The starting design is a 124-residue nanobody that sits against the helices of the bacterial protein HhA, holding on with its CDR2 and CDR3 loops.

Target: MIHLFSAGIKMAKTKQEWLYQLRRCSSVNTLEKIIHKNRDSLLNSERESFNSAADHRLAELITGKLYDRIPKEIWKYVR

Starting nanobody: QVQLVESGGGLVQAGDSLRLACAASGIDSSRFSFGWFRQAPGKEREYIARITRSGSEAYYADSVKGRYTISRDNAKNTAYLQMNSLKPEDTANYYCAASLRLGTSTSESDYLYWGQGTQVTVSS

Predicted structure:
Amino acid sequence: MIHLFSAGIKMAKTKQEWLYQLRRCSSVNTLEKIIHKNRDSLLNSERESFNSAADHRLAELITGKLYDRIPKEIWKYVR
Amino acid sequence: QVQLVESGGGLVQAGDSLRLACAASGIDSSRFSFGWFRQAPGKEREYIARITRSGSEAYYADSVKGRYTISRDNAKNTAYLQMNSLKPEDTANYYCAASLRLGTSTSESDYLYWGQGTQVTVSS
Repeated sequence: MIHLFSAGIKMAKTKQEWLYQLRRCSSVNTLEKIIHKNRDSLLNSERESFNSAADHRLAELITGKLYDRIPKEIWKYVR
Repeated sequence: QVQLVESGGGLVQAGDSLRLACAASGIDSSRFSFGWFRQAPGKEREYIARITRSGSEAYYADSVKGRYTISRDNAKNTAYLQMNSLKPEDTANYYCAASLRLGTSTSESDYLYWGQGTQVTVSS
């Protein structure tokens, strides 16, 4: 029974779950390293959510502010 | 005014090397990742390579892995594509592109600025 539980099923993270993890970084260089580290392990279903979270975190690092939702005018600096 | 200008294209023989350059102006290029794309006659434009803002990481399409090397010199606002062991199949118009995004996508939509392209023709 225990081997069924450990079948290696990976659950896709949402944008918010990725953003929570990415908020542990404090610099753009660290963010680039985290993106590189995760590149090959991302599920296809979570690539858009991961990339969106990465954009969000980059905007926070550039402006020095945390946001629940990035203001429309700030998106110009990261997309 | 932002401008990306590719140079270094030309006519070469199979087995030769070429180095393309992409000179950026009107931006602080250190805030951008750079990519190279190519388009062969009658085909869709395809992703070739991407280099991160710092230059610490580079990514390649399988079709060119091991033969091409992307690099950058942020002091010169320039990205480069070293192309070795060229084949006739590498004949294409080569485009430089710049993106603010740090994500893992290879989509053309990730790139905000584009160059005009430089032609590479590889004869047998």

Numbering runs sequentially along each chain, not by an antibody scheme. In CDR2, T52, R53 and S54 gather around the target's E32, while E57 and Y59 hydrogen-bond to its H36. In CDR3, L100 rests near the target's C-terminus, R101 pairs with its D55, L102 lies in a largely hydrophobic patch, and T104 hydrogen-bonds to its N51.

All structures and binding effects here are computed, not measured. Each mutant is built on and compared with the parent, the best design so far.

## G103N

What happens when a CDR3 glycine gains a side chain?

Result: G103N is predicted to destabilize the complex. The glycine only grazes the target's I35 and N51, and the mutant has no reliable pose. The loop may need glycine's small size or backbone freedom here.

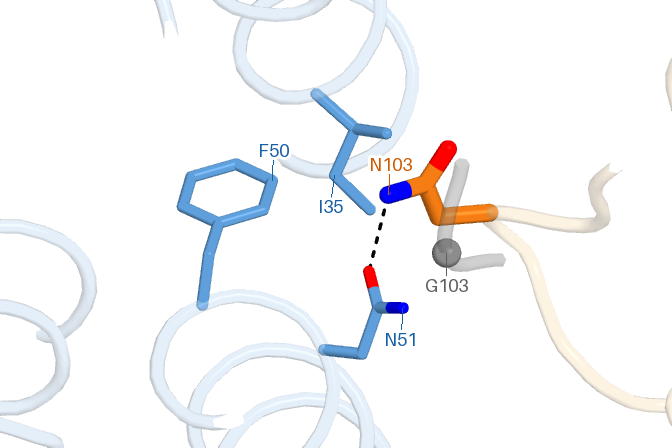
G103N near the target's I35, F50 and N51, with the old side chain gray, the new one orange and target residues blue. Each close-up shows one of several predicted models, with close polar atoms joined by dashes; only those that persist from model to model count as bonds in the text.

## L102M

How does methionine compare with leucine in CDR3?

Result: Computed binding rises sharply with L102M, which becomes the parent. Leucine packs against the target's L31, E32, I35 and L58, and methionine adds V28, probably through its longer, more flexible reach. Elsewhere, the binder's R53 meets the target's L58, and its S56 hydrogen-bonds to E32.

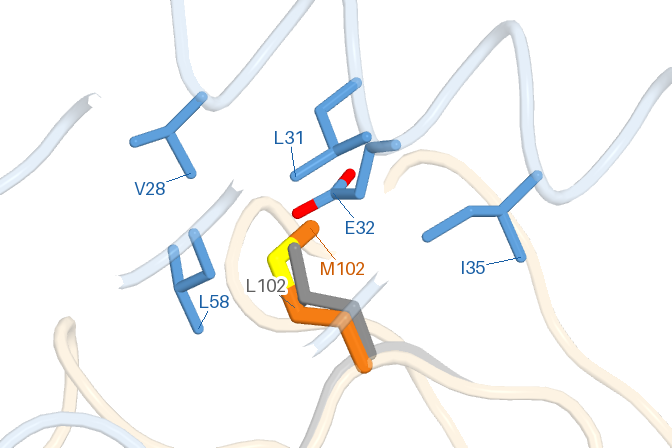
L102M among the target's V28, L31, E32, I35 and L58.

## Y59H

Can histidine stand in for a CDR2 tyrosine?

Result: Y59H is predicted to be very harmful. The shorter ring still touches the target's R39 but loses the hydrogen bond to H36, apparently with nothing to compensate. The binder's R101 and L112 also slip off the target's R79.

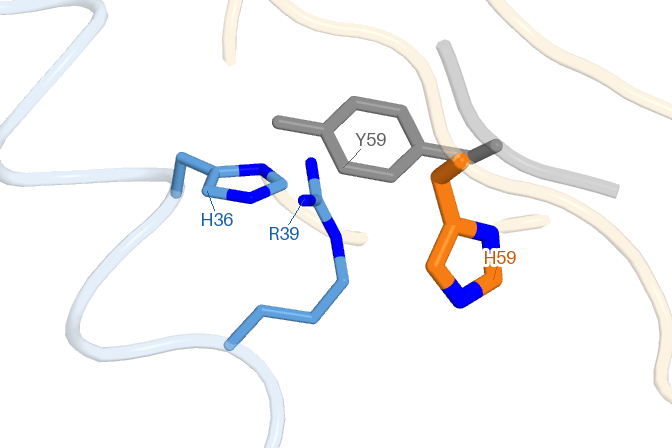
Y59H beside the target's H36 and R39.

## T52H/E57S/M102L

What do two CDR2 swaps do alongside a return to leucine?

Result: T52H/E57S/M102L is predicted to destabilize the complex greatly. In the parent, T52 hydrogen-bonds to the target's E32, E57 does so to H36, and M102 fills the hydrophobic patch. The mutant cannot be placed with confidence, and no single swap can be blamed.

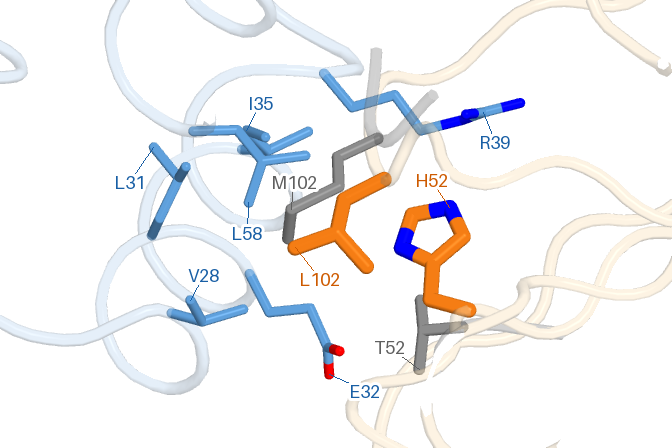
M102L and T52H laid onto the parent's pose, near the target's V28, L31, E32, I35, R39 and L58.

## L100F/R101N/T106K

What if CDR3 gains a ring and moves a positive charge?

Result: Computed binding drops steeply with L100F/R101N/T106K. The parent's L100 lies against the target's Y77, V78 and R79, its R101 forms a salt bridge with D55, and its T106 makes no lasting contact. Losing the bridge is a plausible cause, but the swaps come together and the mutant's pose is uncertain.

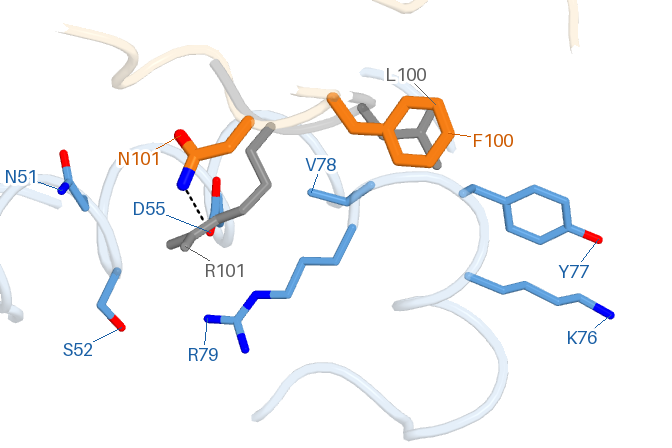
L100F and R101N near the target's D55, Y77, V78 and R79.

## S54N/L100M/T104S

How do conservative swaps across both loops fare?

Result: S54N/L100M/T104S is predicted to be highly harmful. The parent's S54 hydrogen-bonds to the target's E32, L100 covers the target's C-terminal residues, and T104 bonds to N51 while touching R39 and F50. Any of these could be disturbed, and no dependable pose shows which.

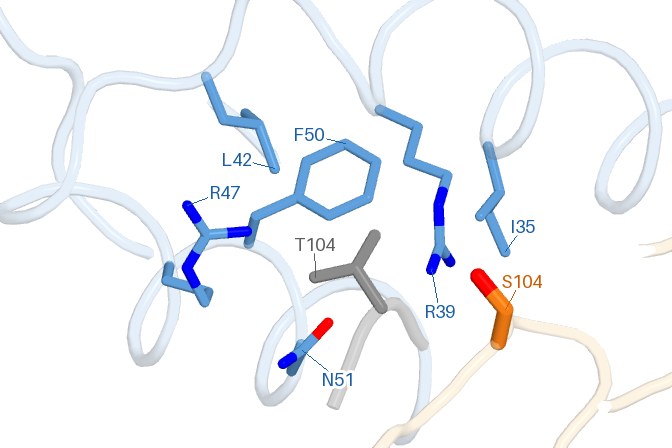
T104S laid onto the parent's pose, near the target's R39, F50 and N51.

## S54R

What does arginine do next to the target's E32?

Result: S54R is predicted to destabilize the complex severely. Serine bonds to that glutamate through both backbone and side chain, while the mutant finds no convincing pose. Opposite charges attract, but this spot likely needs a small side chain with the right geometry.

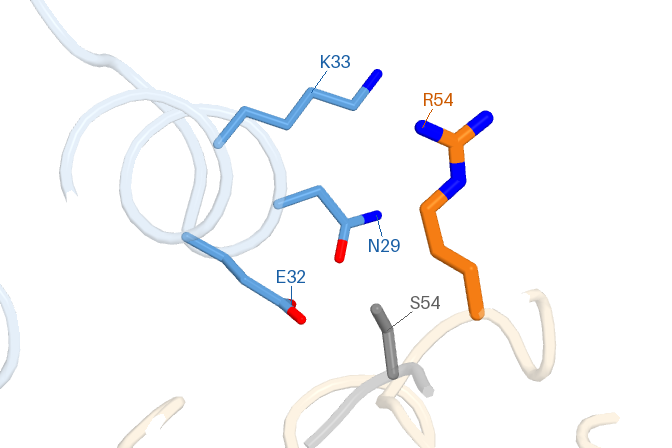
S54R near the target's N29, E32 and K33.

## E57Y

What about an aromatic ring in place of a CDR2 glutamate?

Result: Computed binding goes up with E57Y, making it the new parent. Glutamate touches and hydrogen-bonds to the target's H36, whereas tyrosine lies across E32, K33 and H36. That broader packing seems to outweigh losing both this bond and the one from the binder's S56 to E32.

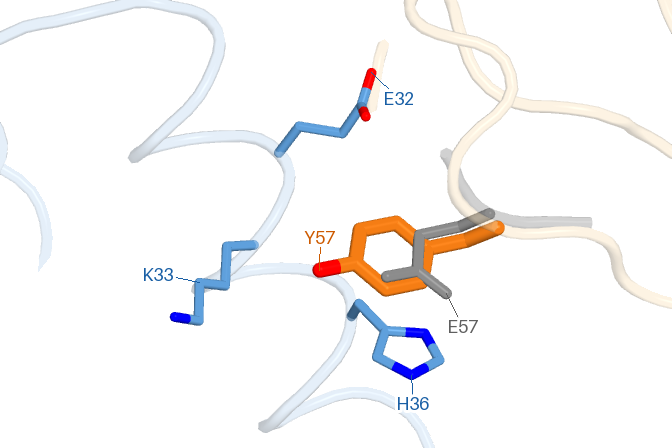
E57Y beside the target's E32, K33 and H36.

## R53K

Are arginine and lysine interchangeable in this part of CDR2?

Result: R53K is predicted to be harmless, with no real gain, so the parent stays. Lysine loses contact with the target's L58 but keeps the backbone hydrogen bond to E32, which suggests that the bond matters more.

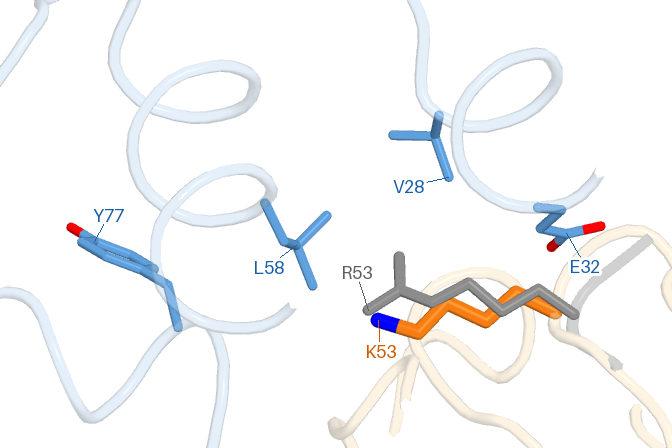
R53K near the target's V28, E32, L58 and Y77.

## R53Y

And tyrosine at the same position?

Result: With R53Y, computed binding goes down. The ring leaves the target's L58, settles against V28 and E32, and hydrogen-bonds to N29. However, binder residues 53 and 54 both lose their backbone bonds to E32, probably a greater cost than the new contacts repay.

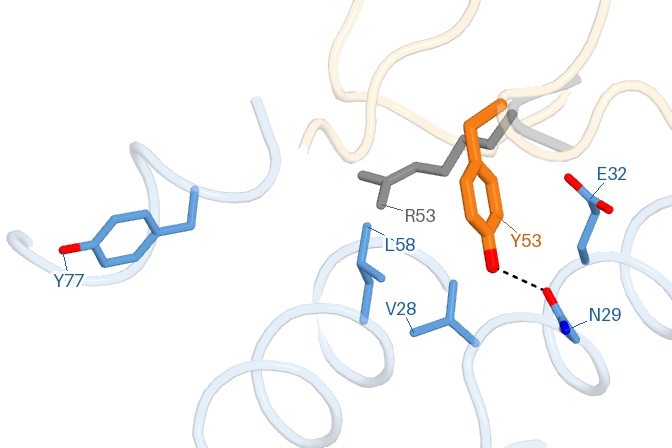
R53Y near the target's V28, N29, E32 and L58.

## F32Y/L100W/M102L

What comes of a CDR1 tyrosine and a CDR3 tryptophan, with leucine back at 102?

Result: F32Y/L100W/M102L is predicted to stabilize the complex, and all three swaps carry forward. Where L100 touches the target's V78 and R79, tryptophan also reaches D55, L58 and W75. L102 keeps the target's L31, I35 and L58 but gives up V28 and E32. The binder's Y32 brushes R79, where phenylalanine had no stable contact.

The binder's R31 also gains a hydrogen bond to the target's Y77 backbone, and its R101 no longer sits near the positive R79. Tryptophan's broad face is a tempting explanation, but the credit belongs to the set.

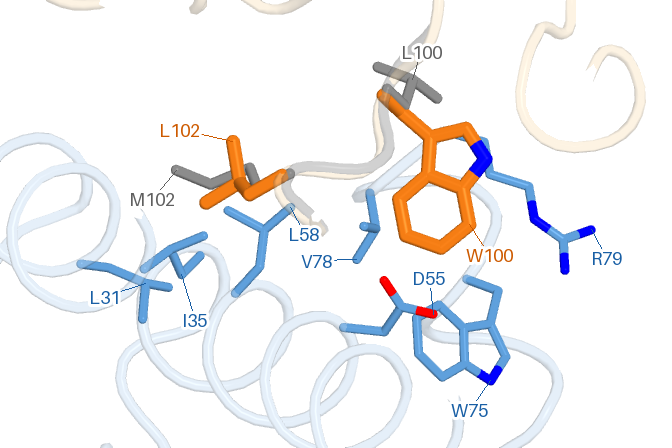
M102L and L100W among the target's L31, I35, D55, L58, W75, V78 and R79.

## W100E

How does glutamate do at 100, near the target's R79?

Result: W100E is predicted to be very harmful. Of tryptophan's contacts, only the target's V78 remains, and no salt bridge forms. The binder's R101 is also back near the like-charged R79. This site appears to want nonpolar bulk.

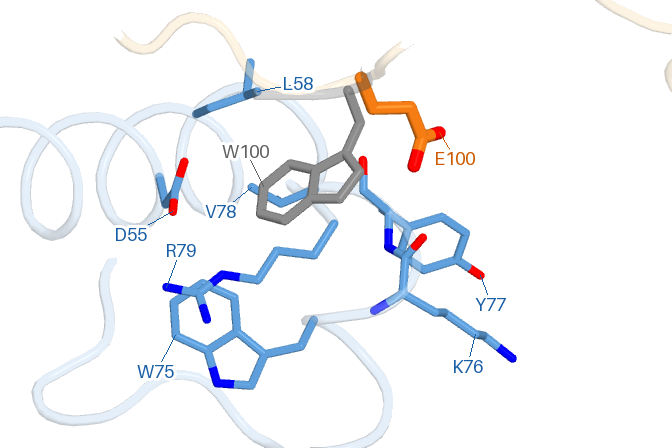
W100E near the target's D55, L58, W75, V78 and R79.

## S56D

What does a negative charge do at CDR2 position 56?

Result: Computed binding holds about level with S56D, and the parent is kept. Neither side chain steadily contacts the target, which likely explains the tolerance. The binder's L102 regains a touch on the target's E32, to no clear benefit.

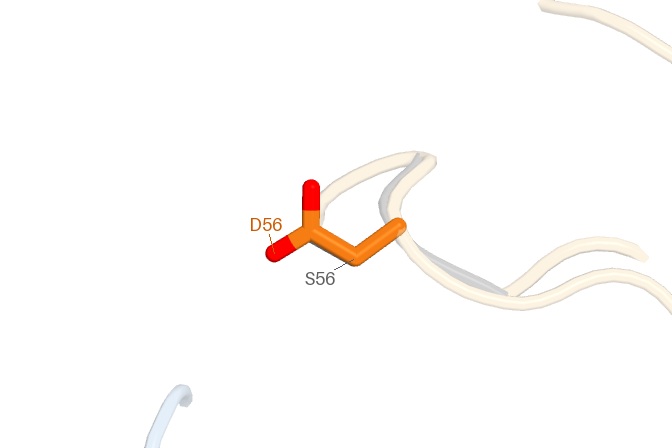
S56D, with no target residue close enough to draw.

## R101Y

Can tyrosine take the place of the CDR3 arginine?

Result: R101Y is predicted to destabilize the complex strongly. Tyrosine lies against the target's N51 and D55 and hydrogen-bonds to N51, but cannot form arginine's salt bridge with D55. This single swap points to the charge pair as an anchor.

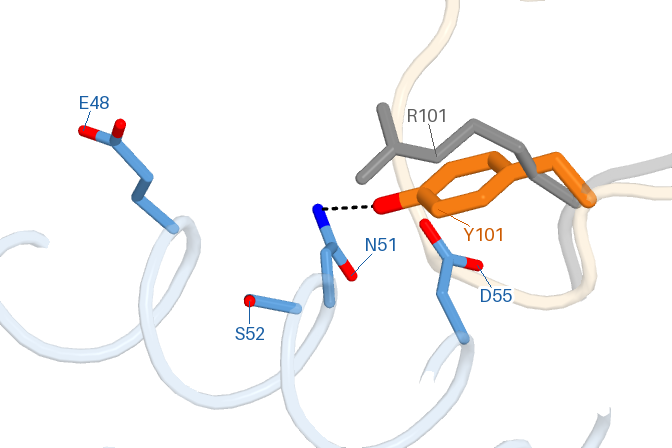
R101Y near the target's E48, N51, S52 and D55.

## S105T

Does an extra methyl group at 105 matter?

Result: S105T is predicted to be neutral and is not kept. Serine only skims the target's N51, and threonine makes no consistent contact. The binder's T104 loses its packing against the target's R39 at little apparent cost.

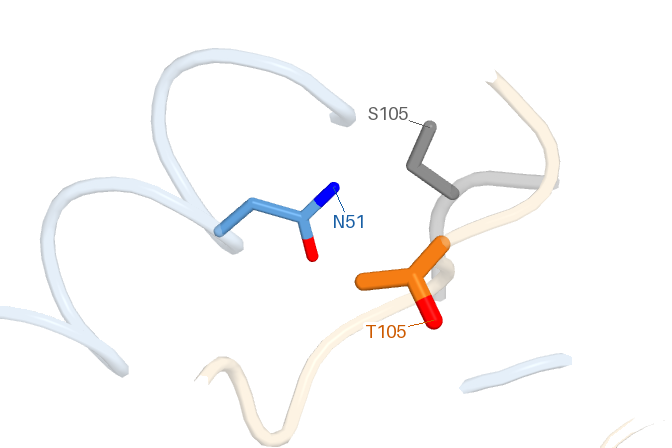
S105T near the target's N51.

## Y59D/S105N/L112I

What about aspartate at 59, together with two swaps at the rim of CDR3?

Result: Y59D/S105N/L112I leaves computed binding about unchanged, so the parent stands. Aspartate gives up tyrosine's contacts with the target's H36 but forms a salt bridge with R39. That may be the compensation histidine lacked, although the target's like-charged D40 is close.

N105 and I112 lose faint contacts with the target's N51 and R79. The binder's R50 now sits near the positive R39, while R53 and T104 lose their packing on the target's L58 and R39.

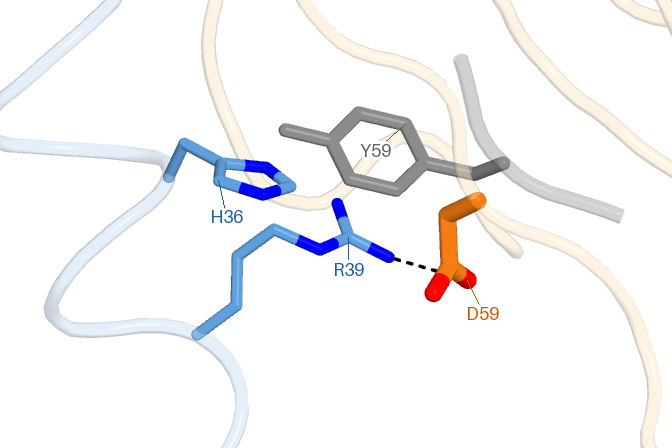
Y59D beside the target's H36 and R39.

## What HhA wants from a binder

The best design carries F32Y, E57Y and L100W, with position 102 back at leucine. It has a confidently modelled interface and is predicted to bind far better than the start.

Final nanobody: QVQLVESGGGLVQAGDSLRLACAASGIDSSRYSFGWFRQAPGKEREYIARITRSGSYAYYADSVKGRYTISRDNAKNTAYLQMNSLKPEDTANYYCAASWRLGTSTSESDYLYWGQGTQVTVSS

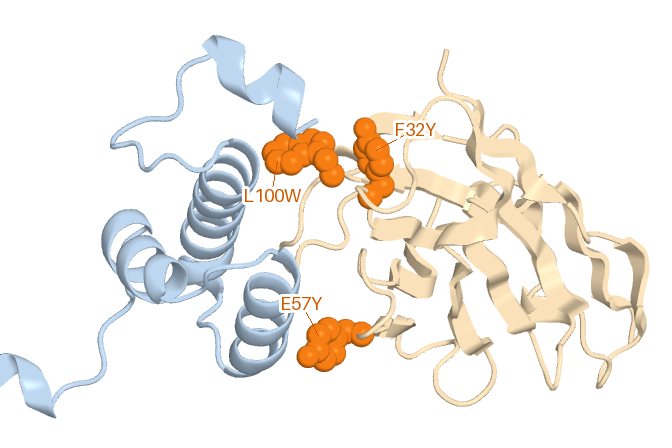
The final complex, with HhA pale blue, the nanobody pale orange and side chains that differ from the start as orange spheres.

In CDR2, the predictions favor hydrogen bonds from T52, S54 and the backbone of R53 or K53 to the target's E32. They favor tyrosine at 57, spread over the target's E32, K33 and H36. Tyrosine also suits 59, where it bonds to H36, though aspartate paired with R39 is tolerated in one combination.

In CDR3, they favor tryptophan at 100 against the target's L58, W75 and V78, arginine at 101 for D55, and a hydrophobic side chain at 102 for L31, I35 and L58. Methionine is preferred there as a lone swap, while the best design uses leucine beside W100. The binder's T104 holds the target's N51, and its R31 bonds to the backbone of the target's Y77 and V78.

Binder positions 56 and 105 look forgiving. The predictions argue against tyrosine at 53 or 101, arginine at 54, histidine at 59, glutamate at 100 and asparagine at 103. Added packing seems to pay when the backbone bonds to the target's E32 and the salt bridge to its D55 stay intact.